# A nanobody against a Paenibacillus amino acid decarboxylase

The surface this nanobody covers is made of short helical stretches and neighbouring loops, with exposed hydrophobic side chains among charged ones. It belongs to an amino acid decarboxylase from Paenibacillus, possibly a single domain of the enzyme. All structures and outcomes here are computed predictions, unverified by experiment.

Target sequence: MLDVNYKGDVAILDLRESVLRGEHPKQELMQFVSEAKQGTVIEIHLPHRAEPLVAALESLGISSIINQLEDNHFRLMCVKM

Starting nanobody: QVQLVESGGGLVQAGGSLRLSCAASGSVSSILLVGWYRQAPGKERELVAAILIIGGATYYADSVKGRFTISRDNAKNTVYLQMNSLKPEDTAVYYCAAQDYDGDYDYWGQGTQVTVSS

Predicted starting complex, target first:
């Protein structure tokens, strides 16, 4: 079950601890993104640069950008078009 | 394919220390996360500690925080679990496991016994 926090039209998912516990809910995440309302900004926090996630989003036609904010803290941003 | 081999287990008195090693071989460049799990007789396997191979972020279960330290040696493709201040409750078979970028633990070692006597 994904823990999603909304700030206006921004859906924020902080997956850093769950990834470290080996809880990688790829299917739930991809379903969340596919079902998100058009215009939703999706902000995902990760402990590593998740290039496979970028590729998975591309397969749904969704471009994304990953930026490193700090050691062990990456932020992936995309917009549901 | 990735193979994991644990070592360093044994018998130790309460309050003592042990260092476990998890040596990885094979397609090690695909490994994202290495975790140490333990299983006592009649209990479910539980995650004890984990480390990201790139970046080095760590996780510890509440029961071991402050006593156990997970670390890595990239040159040796080895992950360590330093276990200090051991308690009888830490008695278990300890397994290392590795997860690739798809998020499942696909590779498991054979396990190493840790026995802590009072």
């Amino acid at each position: 079950m994904l823990d999603v926090n909304y700030k206006g039209d921004v859906a924020i998912l902080d997956l850093r601890e769950s990834v470290l516990r080996g809880e990688h809910p790829k299917q739930e995440l991809m379903q969340f993104v596919s079902e998100a309302k058009q215009g939703t900004v999706i902000e995902i926090h990760l402990p590593h640069r998740a290039e496979p996630l970028v590729a998975a989003l591309e397969s749904l036609g969704i471009s994304s950008i990953i930026n490193q904010l700090e050691d062990n803290h990456f932020r992936l941003m995309c917009v549901k078009m | 394919q990735v193979q994991l081999v644990e070592s360093g287990g044994g018998l130790v008195q309460a309050g003592g220390s042990l260092r476990l090693s998890c040596a990885a071989s094979g397609s090690v460049s695909s490994i994202l996360l290495v975790g140490w799990y333990r299983q006592a007789p009649g209990k479910e396997r539980e995650l004890v500690a984990a480390i990201l191979i790139i970046g080095g972020a760590t996780y510890y279960a509440d029961s071991v925080k402050g006593r156990f330290t997970i670390s890595r040696d990239n040159a040796k493709n080895t992950v360590y679990l330093q276990m200090n201040s051991l308690k009888p409750e830490d008695t278990a078979v300890y397994y290392c496991a590795a997860q690739d970028y798809d998020g499942d633990y696909d590779y498991w070692g054979q396990g190493t016994q840790v026995t802590v006597s009072s």

Numbering runs sequentially along each chain and follows no antibody scheme. At the outset, binder Leu33, Leu52, Ala57 and Tyr59 gather around target Leu20, binder Leu32 and Tyr101 meet target His48, and binder Asp102 pairs with target Lys26. Each trial makes substitutions in the incumbent, the best binder so far, and is compared with it.

## CDR2 and its flanks

Would Leu52Arg, Gly56Tyr and Gly103Lys hurt the binder's grip? Yes, they are predicted to weaken it. Binder Leu52 rests against target Leu20 and Pro47, a nonpolar spot that may suit charged arginine poorly, while the glycines only graze target Asn72 and His24. The variant has no reliable placement, so its contacts cannot be read and the starting design stays.

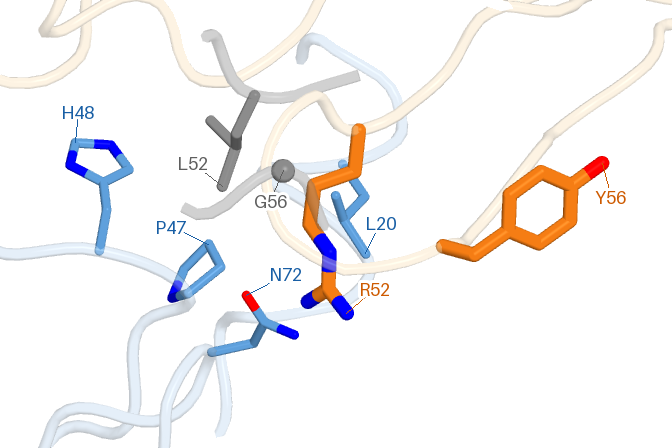
Leu52Arg and Gly56Tyr near target Leu20, Pro47, His48 and Asn72, with old side chains gray, new ones orange and target residues blue. Throughout, dashed lines are the polar contacts of just the one model drawn; the text counts only contacts that most of the models share.

How is the thermodynamic favourability of binding affected by Leu32Pro, Gly56Tyr and Ala57Thr? It is predicted to go down. Binder Leu32 leans on target His48, and Ala57 on target Leu20 and Asn72. Proline restricts the backbone and tyrosine replaces a flexible glycine, so the loops may change shape, though no dependable complex emerges to show it.

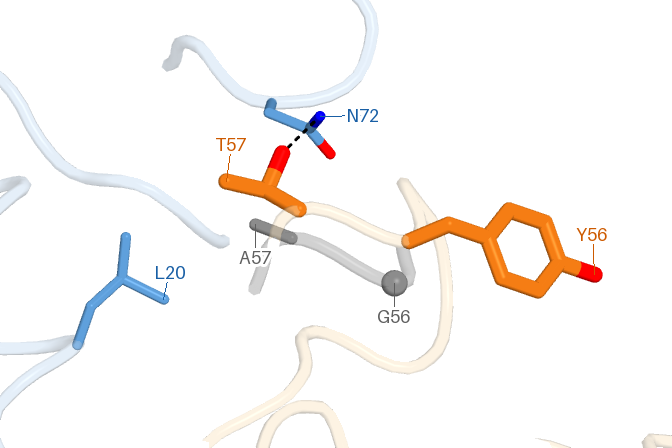
Ala57Thr and Gly56Tyr beside target Leu20 and Asn72.

Should Gly55Arg and Gly56Pro go into an affinity-maturation round? No, they are expected to undermine binding, and the variant's position is uncertain. Both glycines merely brush target Asn72, so lost contacts explain little. Glycine allows backbone angles that other residues resist, which this CDR2 turn may need.

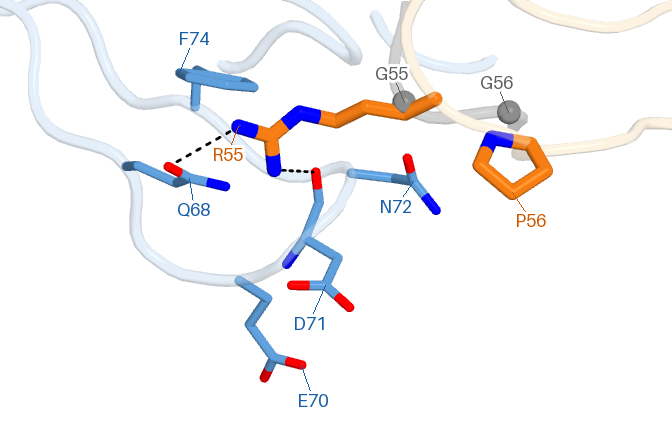
Gly55Arg and Gly56Pro near target Glu70, Asp71, Asn72 and Phe74.

Would you expect Leu32Asp, Gly56Thr and Tyr105Pro to loosen the binder's hold? Yes, the modelled hold loosens, with no clear docking. Aspartate replaces the leucine against target His48, and proline removes the ring over target Gly22. Every trial so far also replaces binder Gly56, which casts suspicion on that change without isolating it.

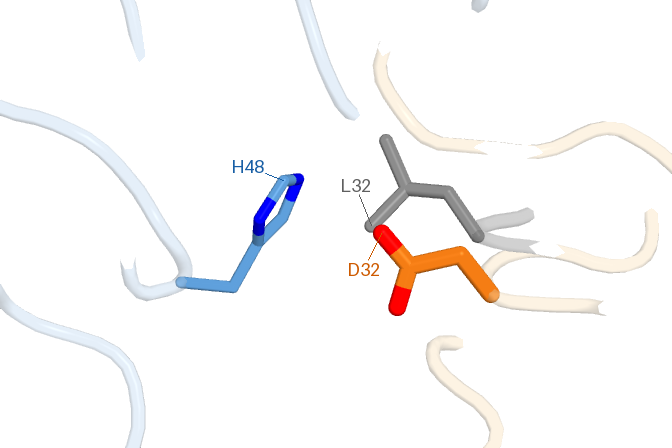
Leu32Asp beside target His48.

## The side chains around target Leu20

Is binding lower or higher after Leu33Val, Ile54Gly and Tyr105Pro? Lower, by prediction. Valine shortens the binder side chain touching target Leu20, while Ile54 has no lasting contact to lose. Tyr105Pro again removes the ring at target Gly22 and could distort CDR3, but without a trustworthy complex the cause stays open.

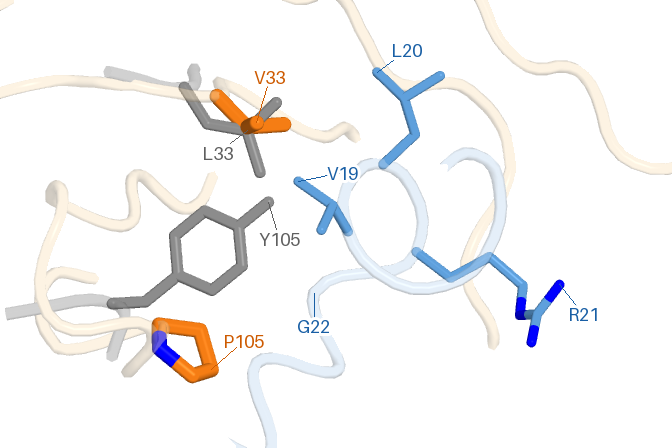
Leu33Val and Tyr105Pro near target Val19, Leu20, Arg21 and Gly22.

Could you tell me whether Thr58Ile, Tyr59Gln and Gln99Ser improve affinity? No, predicted affinity drops, and the variant finds no convincing position. Binder Thr58 only skims target Leu20, but Tyr59 covers target Leu20 and Arg21, and Gln99 hydrogen-bonds to the backbone of target Gly22. Glutamine lacks the ring's broad face, and serine may be too short for that bond.

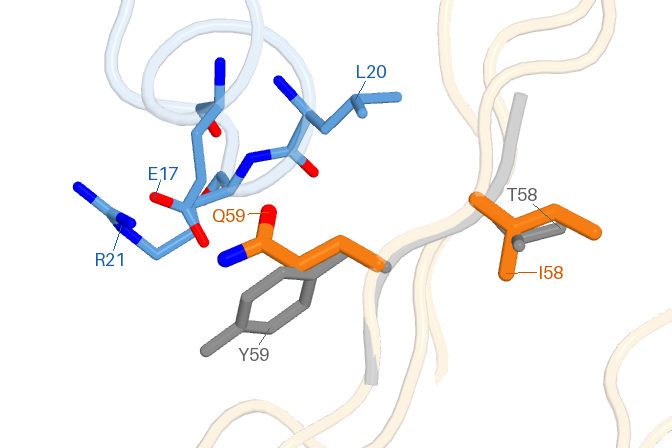
Tyr59Gln and Thr58Ile, overlaid on the earlier design's pose, with target Glu17, Leu20 and Arg21.

Would Leu52Pro and Tyr105Lys hurt the grip? Yes, weaker binding is predicted, with the arrangement unresolved. Proline may bend the binder's backbone where leucine meets target Leu20 and Pro47. Lysine replaces the flat ring over target Gly22 with a flexible, charged chain.

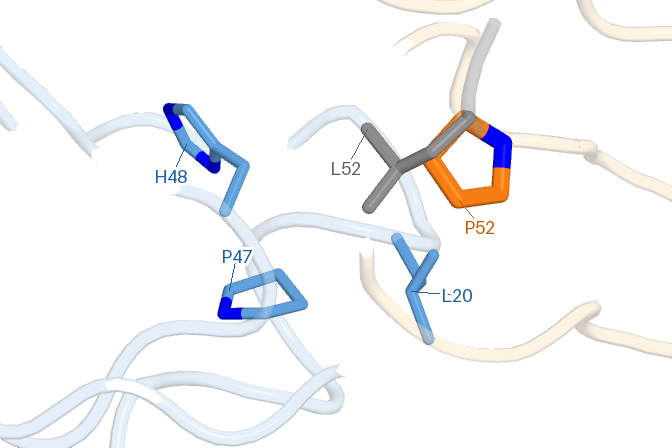
Leu52Pro, overlaid on the earlier design's pose, with target Leu20, Pro47 and His48.

How does the favourability of binding respond to Leu52Arg, Thr58Ile and Tyr101Phe? The computed favourability falls. Phenylalanine keeps the ring that meets target His48 and Pro52, and binder position 58 is peripheral. Arginine beside target Leu20 and Pro47 is again a plausible burden, although the variant cannot be placed well enough to check.

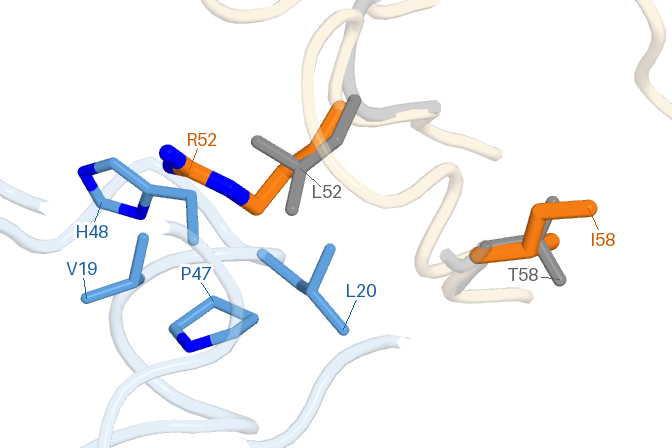
Leu52Arg and Thr58Ile, overlaid on the earlier design's pose, with target Val19, Leu20, Pro47 and His48.

## The loops facing target Lys26, Pro47 and His48

Do Leu32Arg, Ala50Val and Asp102Ser belong in a maturation round? No, they appear to undermine predicted binding, leaving no firm model of the complex. Serine cannot keep binder Asp102's salt bridge to target Lys26. Arginine also brings a charge beside target His48, and valine adds bulk where alanine grazes target Leu20. Any of these could contribute.

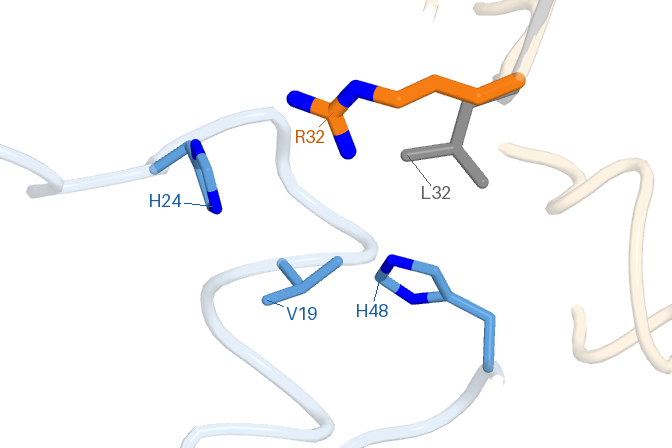
Leu32Arg, overlaid on the earlier design's pose, with target Val19, His24 and His48.

Would you expect Leu52Ala and Ala57Gly to loosen the hold? Yes, it loosens in the prediction, and the docking becomes doubtful. Both trim binder side chains that touch target Leu20, as well as target Pro47 and Asn72 respectively. They may remove surface without supplying another interaction in return.

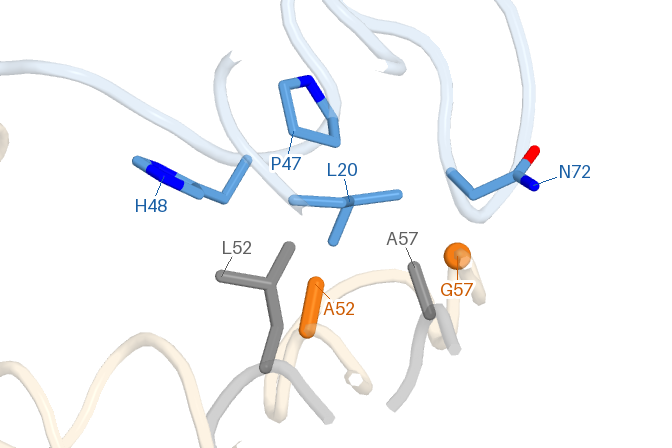
Leu52Ala and Ala57Gly near target Leu20, Pro47, His48 and Asn72.

Is binding lower or higher after Ile54Ser, Tyr101Ser and Gly103Trp? Higher, by prediction, and this variant becomes the incumbent. Where binder Gly103 hardly reaches target His24, tryptophan spreads across target Val19, His24, Pro25, Lys26 and His48. Binder Ser101 gives up tyrosine's contact with target His48 and only grazes target Pro52, while Ser54 makes no lasting contact. Binder Gln99 also settles against target Gly22. The broad indole ring is the likeliest source of the gain, though it is not tested alone.

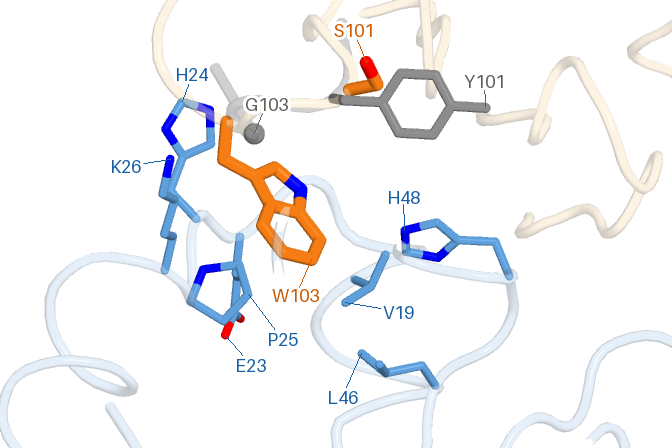
Gly103Trp and Tyr101Ser with target Val19, His24, Pro25, Lys26 and His48.

May I ask whether Leu32Gln, Ala57Gln and Tyr59Leu improve affinity? No, predicted affinity drops sharply, and no credible complex remains. Polar glutamines replace the binder's nonpolar contacts with target His48, Leu20 and Asn72, and leucine removes the ring over target Leu20 and Arg21. Binder Trp103 apparently cannot compensate.

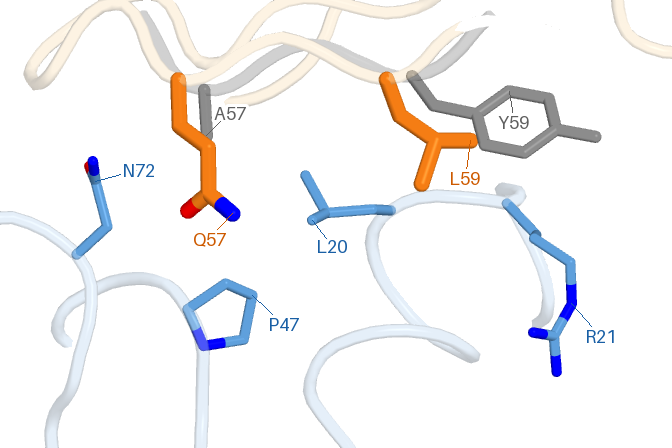
Ala57Gln and Tyr59Leu near target Leu20, Arg21, Pro47 and Asn72.

Would Leu52Ile, Ser101Asp and Tyr105Val hurt the grip? No, predicted binding holds about steady, and the incumbent stays. Isoleucine keeps leucine's contacts with target Leu20 and Pro47, and aspartate sits closer against target Pro52. Binder position 105 has no persistent contact before or after. Binder Asp102 gains a salt bridge to target Lys26 while Gln99 loses its packing against target His24, changes that may offset each other.

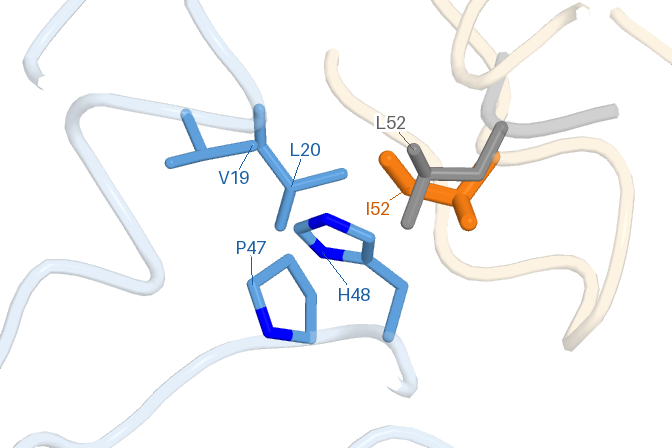
Leu52Ile beside target Val19, Leu20, Pro47 and His48.

## CDR3 and the stretch around target His24

What do Trp103Gly and Asp106Asn do to the favourability of binding? They are predicted to lower it, and the binder's placement becomes unreliable. Glycine removes the whole ring lying between target Val19, Pro25 and His48. Asparagine removes the charge from binder Asp106, which hydrogen-bonds to target His24, and may weaken that bond.

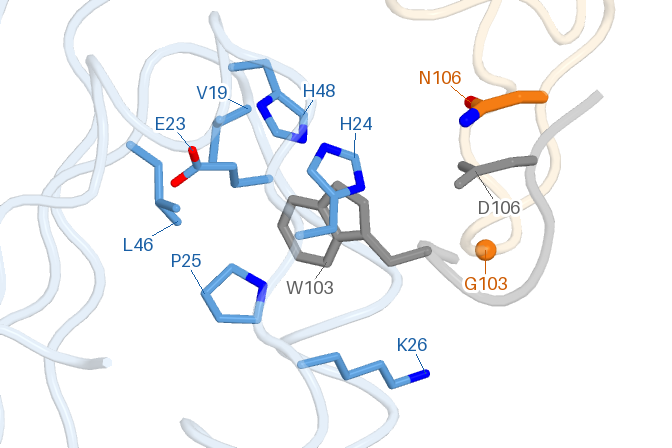
Trp103Gly and Asp106Asn with target Val19, His24, Pro25, Lys26 and His48.

Should Gln99Arg, Ser101Tyr and Trp103Gly go forward for maturation? No, they are expected to undermine binding severely, with no settled complex. Binder Gln99 hydrogen-bonds to target His24 and the backbone of target Gly22, a fit that the longer arginine may not reproduce. Restoring binder Tyr101 does not make up for the other changes.

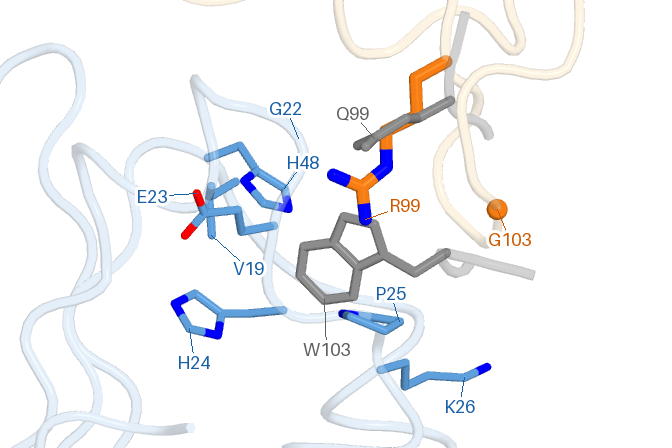
Gln99Arg and Trp103Gly near target Val19, Gly22, His24, Lys26 and His48.

Would you expect Ser54Arg and Trp103Gly to loosen the hold? Yes, the modelled hold loosens greatly, and the docking is again unclear. Binder Ser54 has no stable contact to lose, although arginine could be unwelcome there. Every variant that removes Trp103 fares worse, which strongly suggests that the ring anchors CDR3.

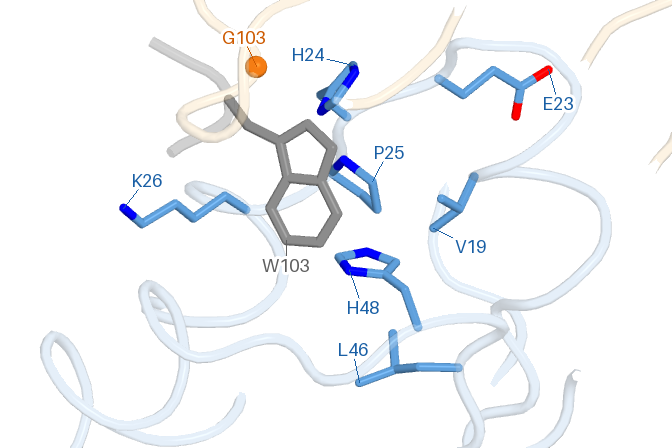
Trp103Gly with target Val19, His24, Pro25, Lys26, Leu46 and His48.

## CDR1 and CDR2 beside target Leu20 and Pro47

Is binding lower or higher after Leu33Val and Ala57Val? Much higher, by prediction, and the pair passes into a new incumbent. Binder Val33 eases away from target Leu20, while Val57 keeps alanine's contacts with target Leu20 and Asn72 using a larger nonpolar group. Binder Leu52 shifts from target Leu20 to His48, Tyr59 reaches target Glu17, and Gln99 moves its backbone hydrogen bond from target Gly22 to Val19.

The gain may therefore come from the interface reseating as a whole. Leu33Val also appears in an earlier losing trial, so its effect probably depends on the substitutions around it.

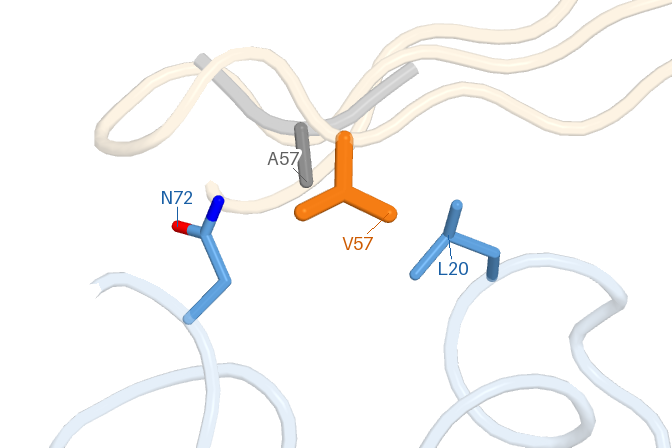
Ala57Val beside target Leu20 and Asn72.

Could you say whether Leu52Ser, Val57Ala and Asp104Gly improve affinity? Yes, predicted affinity improves, and this variant takes over as incumbent. Binder Ser52 still touches target Pro47 and His48, and adds a hydrogen bond to the backbone of that proline, which the alanine tried earlier could not offer. Binder Ala57 leaves target Leu20 and Asn72 for Pro47, and Gly104 gives up only a faint contact with target Pro25.

Binder Val33 now rests on target Leu20, while binder Ser29 and Ser54 gain hydrogen bonds with target Arg49. Smaller side chains plausibly let the loops approach more closely, but the credit cannot be divided.

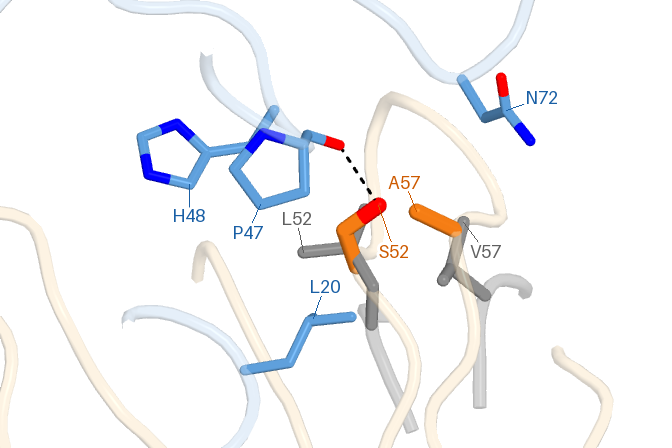
Leu52Ser and Val57Ala near target Leu20, Pro47, His48 and Asn72.

## The whole interface

This last incumbent is the best design overall, with a confidently modelled interface and far better predicted binding than the start. It carries Leu33Val, Leu52Ser, Ile54Ser, Tyr101Ser, Gly103Trp and Asp104Gly, with position 57 back at alanine.

Final nanobody: QVQLVESGGGLVQAGGSLRLSCAASGSVSSILVVGWYRQAPGKERELVAAISISGGATYYADSVKGRFTISRDNAKNTVYLQMNSLKPEDTAVYYCAAQDSDWGYDYWGQGTQVTVSS

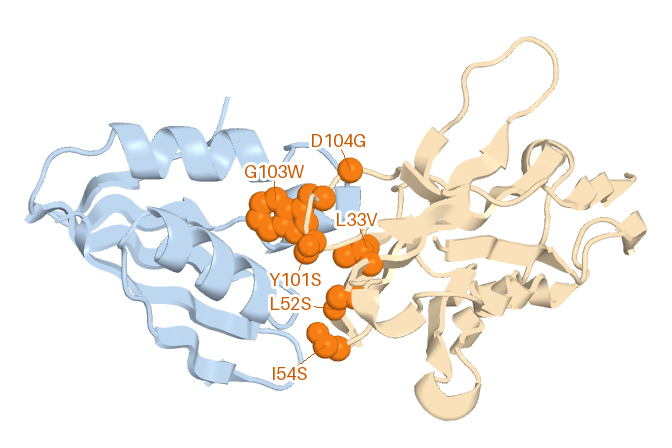
The final complex, with the target pale blue, the binder pale orange and side chains that differ from the start as orange spheres.

## What this target wants

The predictions favour a large aromatic side chain at binder position 103. Tryptophan there lies among target Leu15, Val19, Pro25, Lys26, Leu29 and Leu46, and hydrogen-bonds to target His48. Nearby, they favour keeping binder Asp102 for target Lys26 and Gln99 for the backbone of target Val19.

Target Leu20 appears to suit a rim of modest nonpolar side chains, binder Val33 and Ala50, together with the ring of Tyr59. Along target Pro47 to Arg49, the favoured design keeps binder Leu32 and uses serines at 52 and 54 to bond with the target's backbone. Alanine or valine serves at binder position 57, depending on its neighbours, and positions 101 and 105 allow some variety.

The predictions argue against removing binder Trp103, replacing Gly56, putting arginine at 52, putting charged or polar residues at 32, and introducing proline at the loop positions tried. Each of these comes from combined substitutions, so the evidence is strongest where the same pattern recurs.